# Changes to a minibinder against a RES domain-containing protein

## The starting design

The starting design was a helical minibinder of 91 residues, set against a RES domain-containing protein from Sharonstreetvirus. The target sequence may represent just one domain of that protein.

Target: MSKPIPLDPYVVEITRETEEDGFQQFSLVARFKVEAADYSIAEAIGRSLTQCLPMEYRTTYHVNAKDDEEI

Starting binder: SSARIALKNLKEGLEQILANKEGNFDKPKESKSQLKNMAKNLAKLLIELAKASGGMSEKEIEEKFKKADFKSREDVIKLTIKVIEEILAKQ

Predicted complex (target, then binder):
Amino acid sequence: MSKPIPLDPYVVEITRETEEDGFQQFSLVARFKVEAADYSIAEAIGRSLTQCLPMEYRTTYHVNAKDDEEI
Amino acid sequence: SSARIALKNLKEGLEQILANKEGNFDKPKESKSQLKNMAKNLAKLLIELAKASGGMSEKEIEEKFKKADFKSREDVIKLTIKVIEEILAKQ
């Protein structure tokens, strides 16, 4: 079974959320295009990259994959 | 192959992390042991993908990450990109 799997374009966005004295602050880590079979695979790429980011107190990283509609 | 596509996707993401220097690299530098742990995890990921795609052996990848003297997260990311490029070039 060597049938090619169709790939779709996605935009993956990684966002940093930091809590400071009860206030949430959000900043962009990265936004980039990927080719993947589905959202889950695109999201997994972003999640793998979070290991390159600082492990900091009161910091959370969010990963979101969206269809790339600007084709 | 799906492993080659994953490598290209990871490289693109790493390049965008590296490009956002003010957002990603303006904080105090990690300890030597933190950098080594990051490098170890990235090397493991690349080894798994290289097993599926070919291009570099597990030993070659391990040696490249072991020999490097990392001074920052930037250094680890730059090496990771370089190793990905080498894996892709050998196909």
């Amino acid at each position: 079974m060597s049938k090619p799997i169709p790939l779709d374009p996605y935009v993956v966005e990684i966002t940093r959320e930091t809590e400071e004295d009860g206030f949430q602050q959000f900043s962009l880590v990265a936004r980039f295009k990927v080719e993947a079979a589905d959202y889950s695979i695109a999201e997994a790429i972003g999640r793998s990259l979070t290991q390159c980011l600082p492990m900091e107190y009161r910091t959370t990283y969010h990963v979101n994959a969206k269809d790339d509609e600007e084709i | 192959s799906s492993a080659r596509i994953a490598l290209k996707n990871l490289k693109e993401g790493l390049e965008q992390i590296l490009a956002n220097k003010e957002g990603n690299f303006d904080k105090p530098k990690e300890s030597k042991s933190q950098l080594k742990n990051m490098a170890k995890n990235l090397a493991k990921l690349l080894i798994e993908l290289a097993k599926a795609s070919g291009g570099m052996s597990e030993k070659e990848i391990e040696e490249k990450f072991k020999k490097a003297d990392f001074k920052s997260r930037e250094d680890v990311i730059k090496l990771t990109i370089k190793v990905i490029e080498e894996i892709l070039a050998k196909q």

Every structure and binding effect described here was computed, not measured.

Binder helix 1 lay across a largely hydrophobic surface made of target F32 and V34, on a strand, I45 and L49, on a helix, and L53, in a loop. In the binder loop that followed, N20 hydrogen-bonded to the backbone of target L28 and V29. Binder M38 and L42 from helix 2, with R73 and I77 from helix 4, gathered around target C52.

Each mutant was compared with the parent sequence, meaning the best design up to that point.

## K27H

Binder loop residue K27 formed a salt bridge with target E56. The change to histidine was predicted to stabilize binding and was carried forward. H27 gave up the salt bridge but rested against both target P54 and E56. Laying a ring against proline may have been worth more than an exposed charge pair.

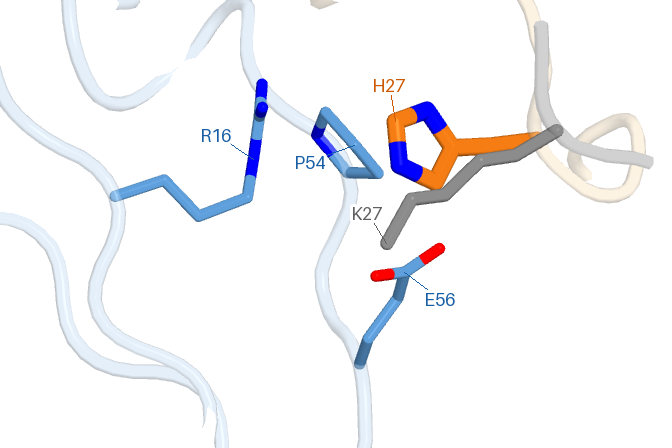
K27H is shown near target R16, P54 and E56, with the old side chain gray, the new one orange and target residues blue. Each close-up shows one of several predicted models, with close polar atoms joined by dashes; a bond that most other predictions lack is treated as absent in the text.

## I5A+N9A

In binder helix 1, I5 touched target L7 and E35, while N9 touched target V34 and I45 and hydrogen-bonded to the E35 backbone. Predicted binding was better, and this mutant became the parent sequence.

A5 still met target E35, and A9 still met V34 and I45. Binder L14, Q16 and N20 gained contacts with target C52, A30 and V29, respectively, although positions 9, 23 and 24 lost hydrogen bonds. Smaller side chains may have let the helix settle differently, but neither change could be credited alone.

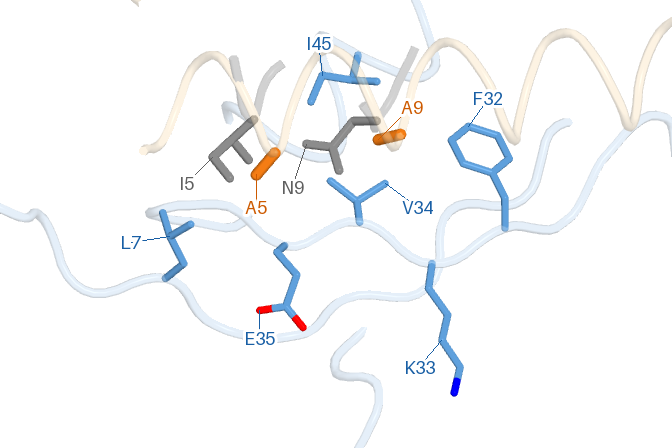
I5A and N9A are shown with target L7, F32, V34, E35 and I45.

## A9P+E12L

Binder A9 sat against target V34 and I45, and E12 against target F32. Relative to the parent sequence, the pair greatly weakened the modelled association. P9 kept both neighbors, but L12 only grazed target K33. Proline lacks a backbone amide hydrogen and may have distorted helix 1, though its effect was not isolated.

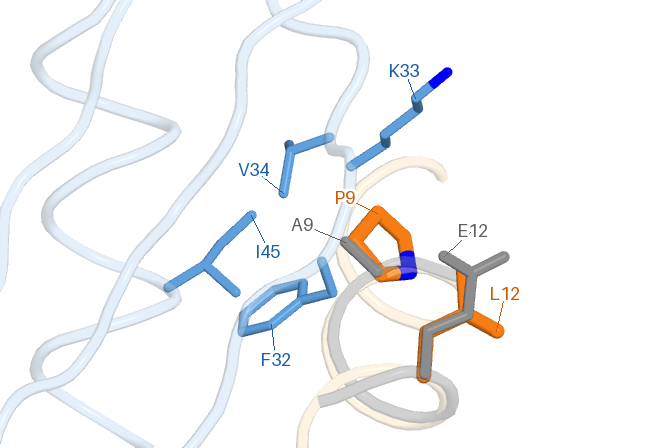
A9P and E12L are shown with target F32, K33, V34 and I45.

## E12M+I77W

Binder E12 lay against target F32, and I77 against target C52. The computed effect on binding was destabilizing. M12 made little contact, while W77 added a hydrogen bond to the target C52 backbone. Binder L14, N20 and L42 lost contacts, so the bulky indole may have displaced other parts of the interface.

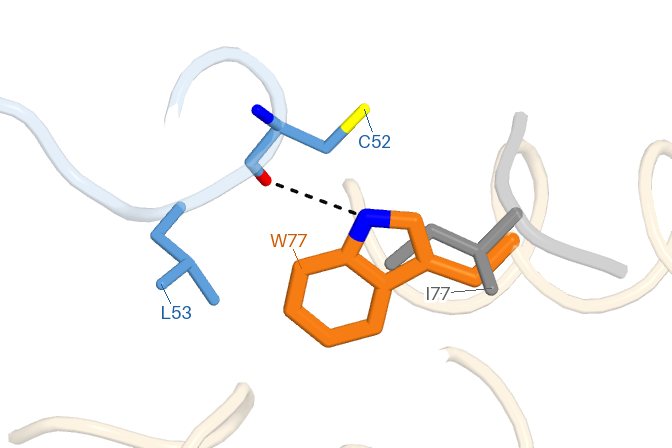
I77W is shown with target C52 and L53.

## A5L+N24D

Binder A5 touched target E35, whereas loop residue N24 had no lasting partner. This mutant was predicted to bind worse than the parent sequence. L5 only brushed target L7 and E35, D24 stayed unengaged, and binder A9 lost target I45. The larger leucine may have shifted the helix, although the new charge could also have mattered.

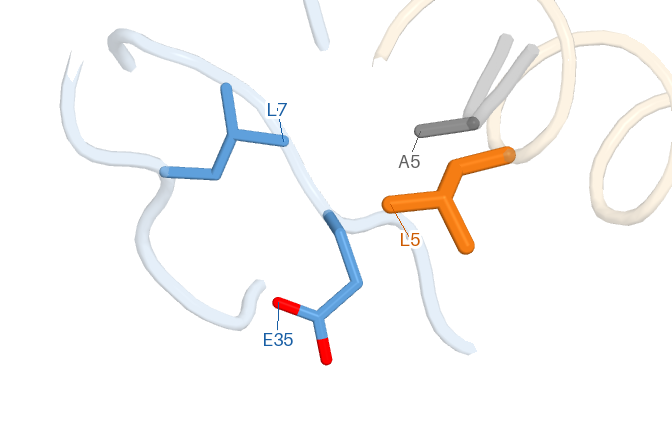
A5L is shown with target L7 and E35.

## L10V+R73K

Binder L10 rested on target I45 and L49. Binder R73 ran along target C52, L53 and P54 and hydrogen-bonded to the C52 backbone. Together the changes sharply weakened the predicted association. Both replacements made only faint contact, and binder L14, L42 and I77 lost contacts at target Q51 or C52. These chemically conservative changes probably sacrificed necessary reach.

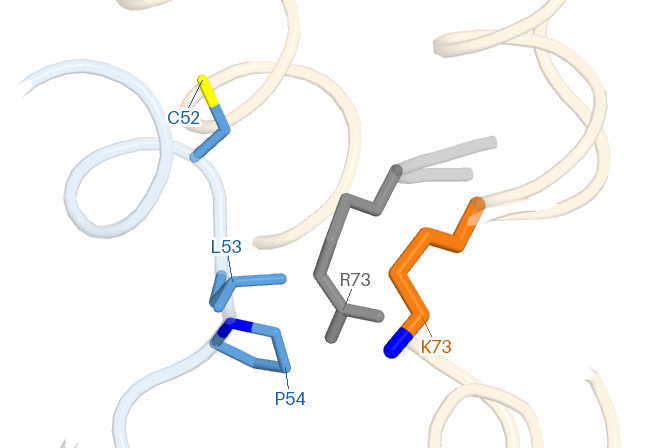
R73K is shown with target C52, L53 and P54.

## R73V

Here binder R73, which spanned target C52 to P54, was changed alone. Valine was computed to destabilize binding. It scarcely reached target C52 and made no hydrogen bond there, while binder L14 and L42 again lost contacts. This suggested that arginine's length and guanidinium group helped seat the region.

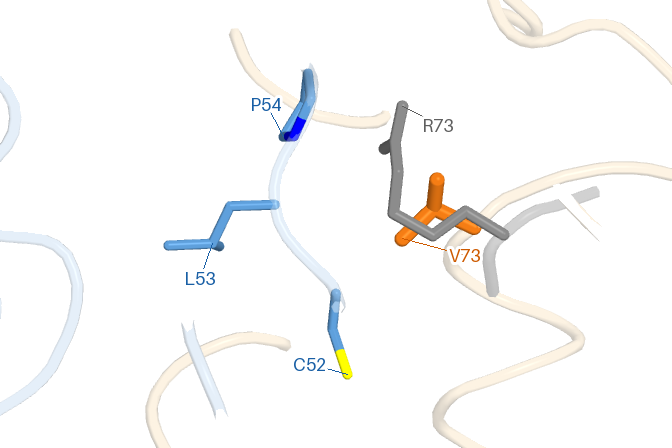
R73V is shown with target C52, L53 and P54.

## A9H+H27K

Binder A9 contacted target V34 and I45, and H27 contacted target P54. Predicted binding was far worse. The binder could not be placed reliably, so no contacts were available to explain the result. Crowding at position 9 was plausible, but the mutant also undid the earlier gain at position 27.

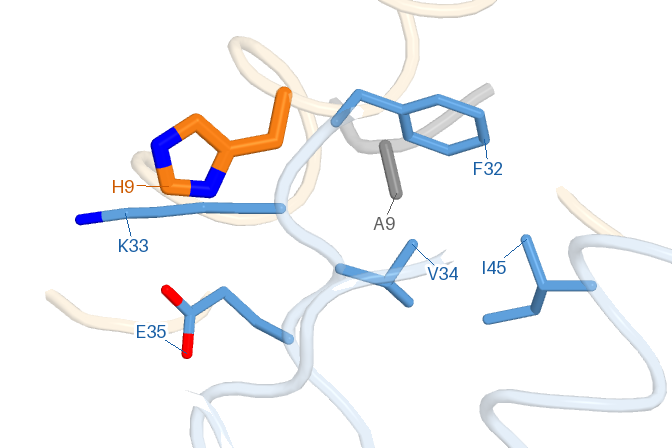
A9H is shown with target F32, K33, V34, E35 and I45.

## Q16E+G23V

Binder Q16, in helix 1, touched target A30, and loop residue G23 had no steady contact. The pair strengthened the modelled association and passed into the parent sequence. E16 stayed on target A30, while V23 reached target V29 and P54. New hydrophobic contact from the loop was a likely reason, although a contribution from the glutamate could not be excluded.

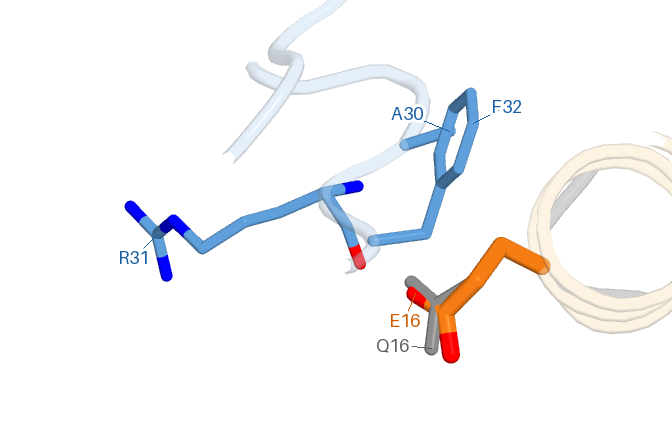
Q16E is shown with target A30, R31 and F32.

## L14F+N20Q

Binder L14 lay on target L49, and N20 hydrogen-bonded to the backbone of target L28 and V29. The changes were predicted to destabilize binding. F14 added contact with target C52, but Q20 leaned on target V29 without those hydrogen bonds. Glutamine's extra methylene may have misplaced the amide, at a cost the added packing did not repay.

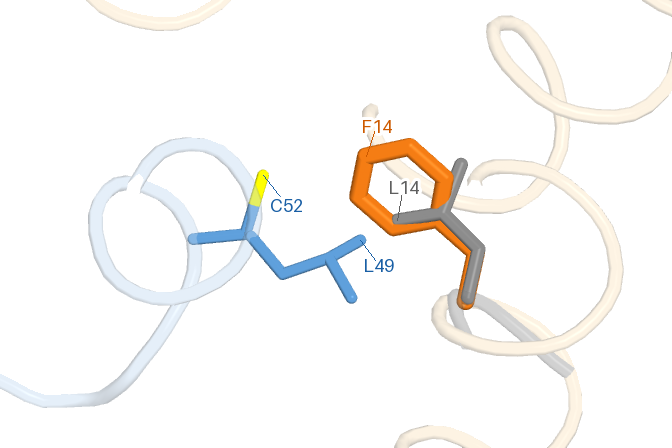
L14F is shown with target L49 and C52.

## E12M+D26H

Binder E12 now only grazed target F32, as loop residue D26 did target E56. Computed binding was about equivalent, and the parent sequence was retained. M12 met target K33, while H26 had no steady partner. Both positions seemed peripheral, which also cast suspicion on the tryptophan in the earlier E12M+I77W mutant.

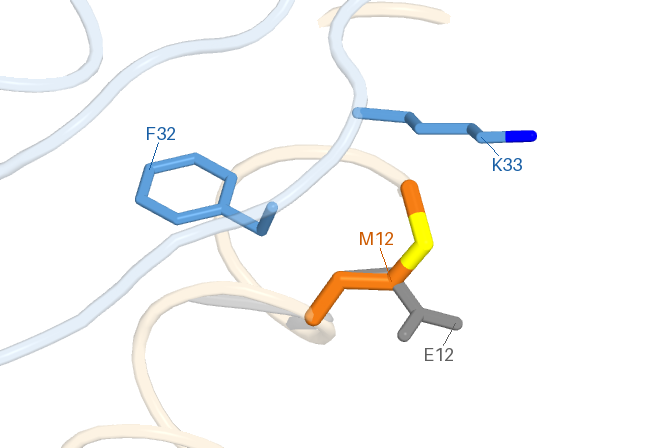
E12M is shown with target F32 and K33.

## L10I

Binder L10 sat against target I45 and L49. Its isomer left the predicted association essentially unaltered and was not adopted. I10 kept target L49 but no longer packed against I45. A hydrophobic side chain of the same size was apparently adequate.

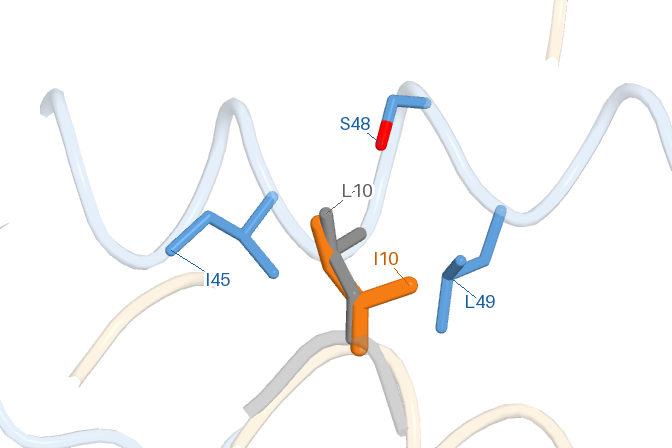
L10I is shown with target I45, S48 and L49.

## I17M+E30A

Binder I17, in helix 1, contacted target L53, and loop residue E30 brushed target P54. The modelled effect was roughly neutral, so the parent sequence stood. M17 reached both target L49 and L53, and binder A30 had no steady contact. Binder V23 and R73 lost some packing, which may have offset the gain.

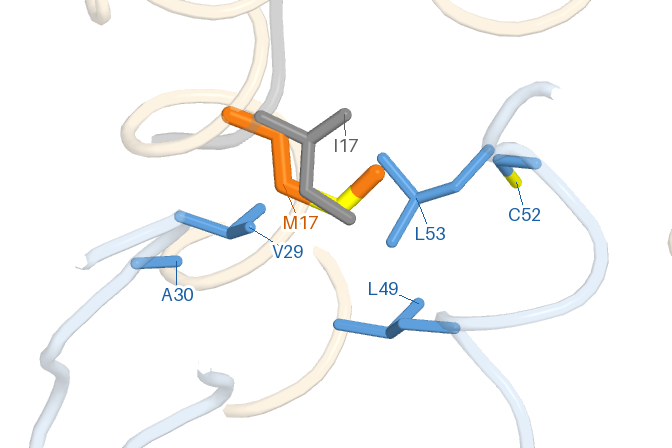
I17M is shown with target V29, A30, L49, C52 and L53.

## L10I+P28F

Binder L10 touched target I45 and L49, while loop residue P28 skimmed target M55 and E56. The mutant was predicted to bind worse. Neither new side chain made firm contact, and binder V23 lost target V29. Because L10I alone had been tolerated, P28F or the combination was implicated, perhaps through loss of proline's restraint on the loop.

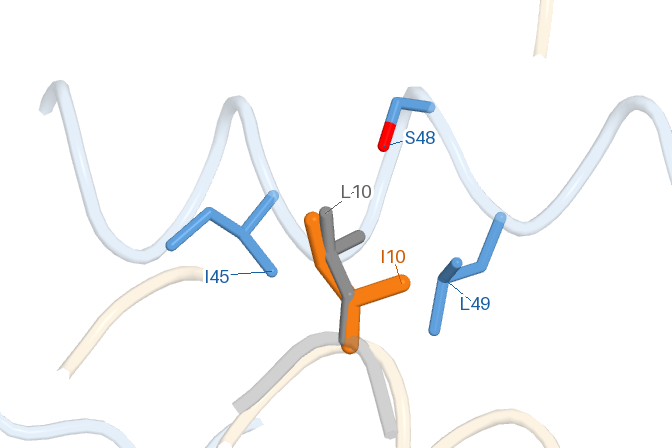
L10I is shown beside target I45, S48 and L49.

## L45F

Binder L45, in helix 2, made marginal contact with target S48. Phenylalanine weakened the computed association, even though it pressed more fully against that serine. The contacts did not explain the loss, although a large aromatic ring may be a poor match for a small polar neighbor.

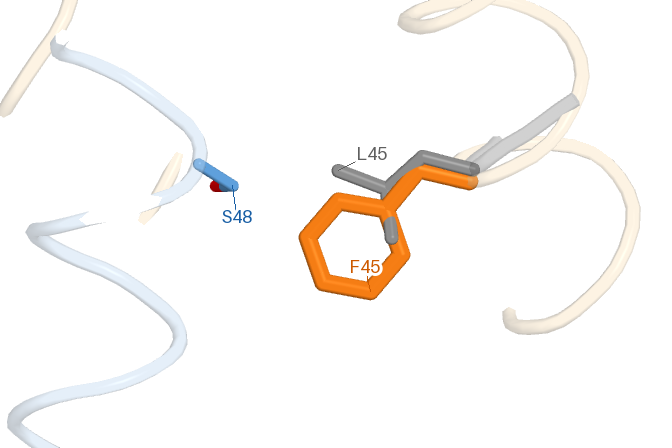
L45F is shown with target S48.

## E16W+M38L

Binder E16 rested on target A30, and M38 on target C52. The pair was predicted to be strongly destabilizing for binding. W16 spread over target L28, A30 and R31 and hydrogen-bonded to the R31 backbone, while L38 met target Q51 instead of C52. Binder A9 lost target I45, and binder V23 lost target V29. Either change may have disturbed the overall fit.

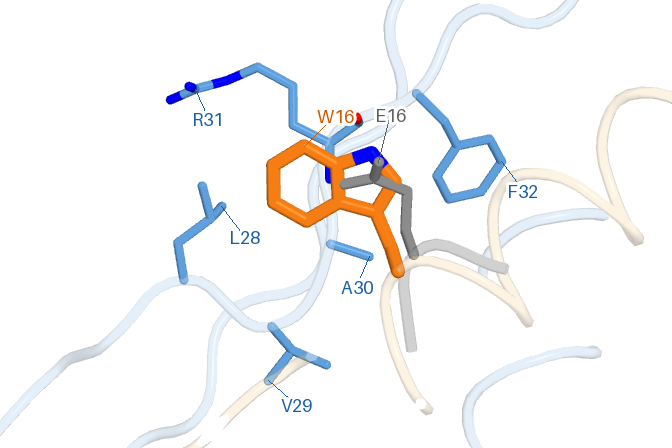
E16W is shown with target L28, V29, A30, R31 and F32.

## A5V+E30L

Binder A5 touched target E35, and E30 lightly met target P54. Modelled binding was far worse than for the parent sequence. V5 added target L7, L30 found no steady partner, and binder A9 lost target I45. Valine suits helices less well than alanine, but the contacts did not account for so large a drop.

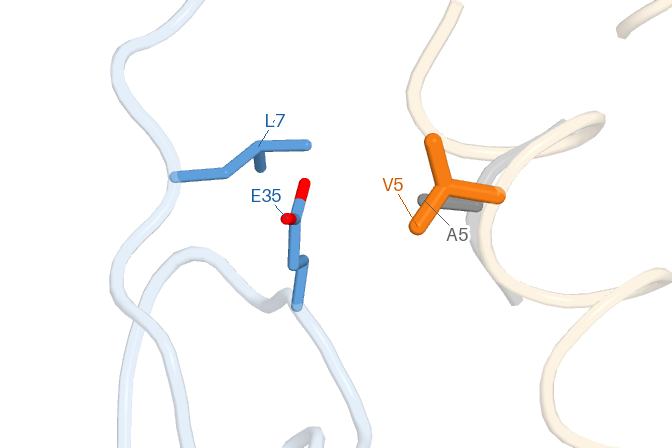
A5V is shown with target L7 and E35.

## A5G+E22I

Binder A5 contacted target E35, and loop residue E22 formed a salt bridge with target R16. The changes weakened the predicted association. G5 lost steady contact, and I22 only skimmed target R16 and S27. The missing charge pair, a more flexible helix, or both could have been responsible.

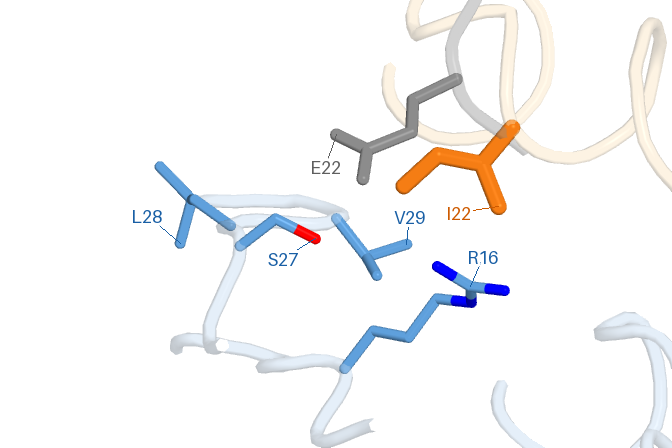
E22I is shown with target R16, S27, L28 and V29.

## L42I

Binder L42, in helix 2, lay against target Q51 and C52. Isoleucine was computed to destabilize binding. It hardly reached either residue, and binder A9 and V23 lost target I45 and V29, respectively. Branching closer to the backbone probably spoiled the fit despite the unchanged size.

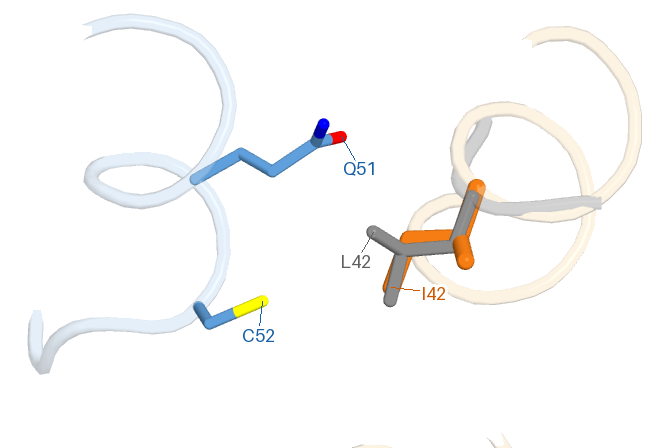
L42I is shown with target Q51 and C52.

## The final design: I5A+N9A+Q16E+G23V+K27H

The best design was the one reached with Q16E+G23V. It had a confidently modelled interface and was predicted to bind far better than the starting design.

Final binder: SSARAALKALKEGLEEILANKEVNFDHPKESKSQLKNMAKNLAKLLIELAKASGGMSEKEIEEKFKKADFKSREDVIKLTIKVIEEILAKQ

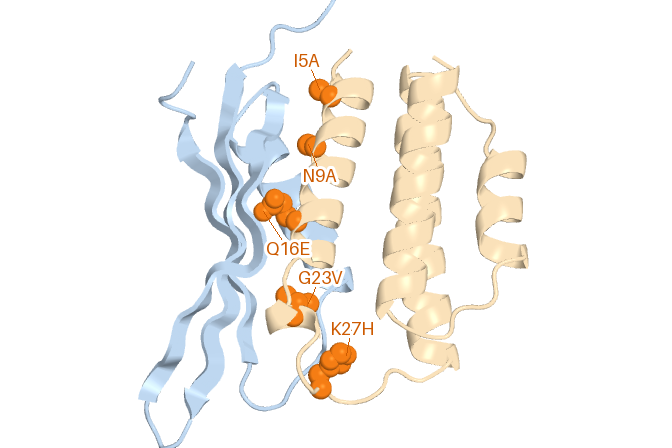
The whole final complex is shown with the target pale blue, the binder pale orange and the side chains that differ from the start as orange spheres.

## What this target wanted from a binder

The predictions favored a closely fitted hydrophobic center. Binder L10, L14 and I17 covered target I45, L49 and L53, while binder M38, L42 and I77 surrounded target C52. Single changes supported leucine over isoleucine at binder position 42 and a long arginine over valine at 73, whereas position 10 accepted isoleucine. Alanines at binder positions 5 and 9 were favored near target V34, E35 and I45, although all evidence there came from paired changes.

In the binder loop, the favored arrangement had a short amide at 20 for the target strand's backbone, an acid at 22 for target R16, a small hydrophobic side chain at 23 for target V29 and P54, and histidine at 27 beside target P54 and E56. Of these, only the histidine was tested alone.

The predictions argued against mutants that put proline or histidine at binder position 9, moved away from alanine at 5, or added large aromatic side chains at 14, 16, 28, 45 or 77. Extra local contact often came with losses elsewhere, so preserving the fit of the whole interface appeared to matter more than enlarging any one patch.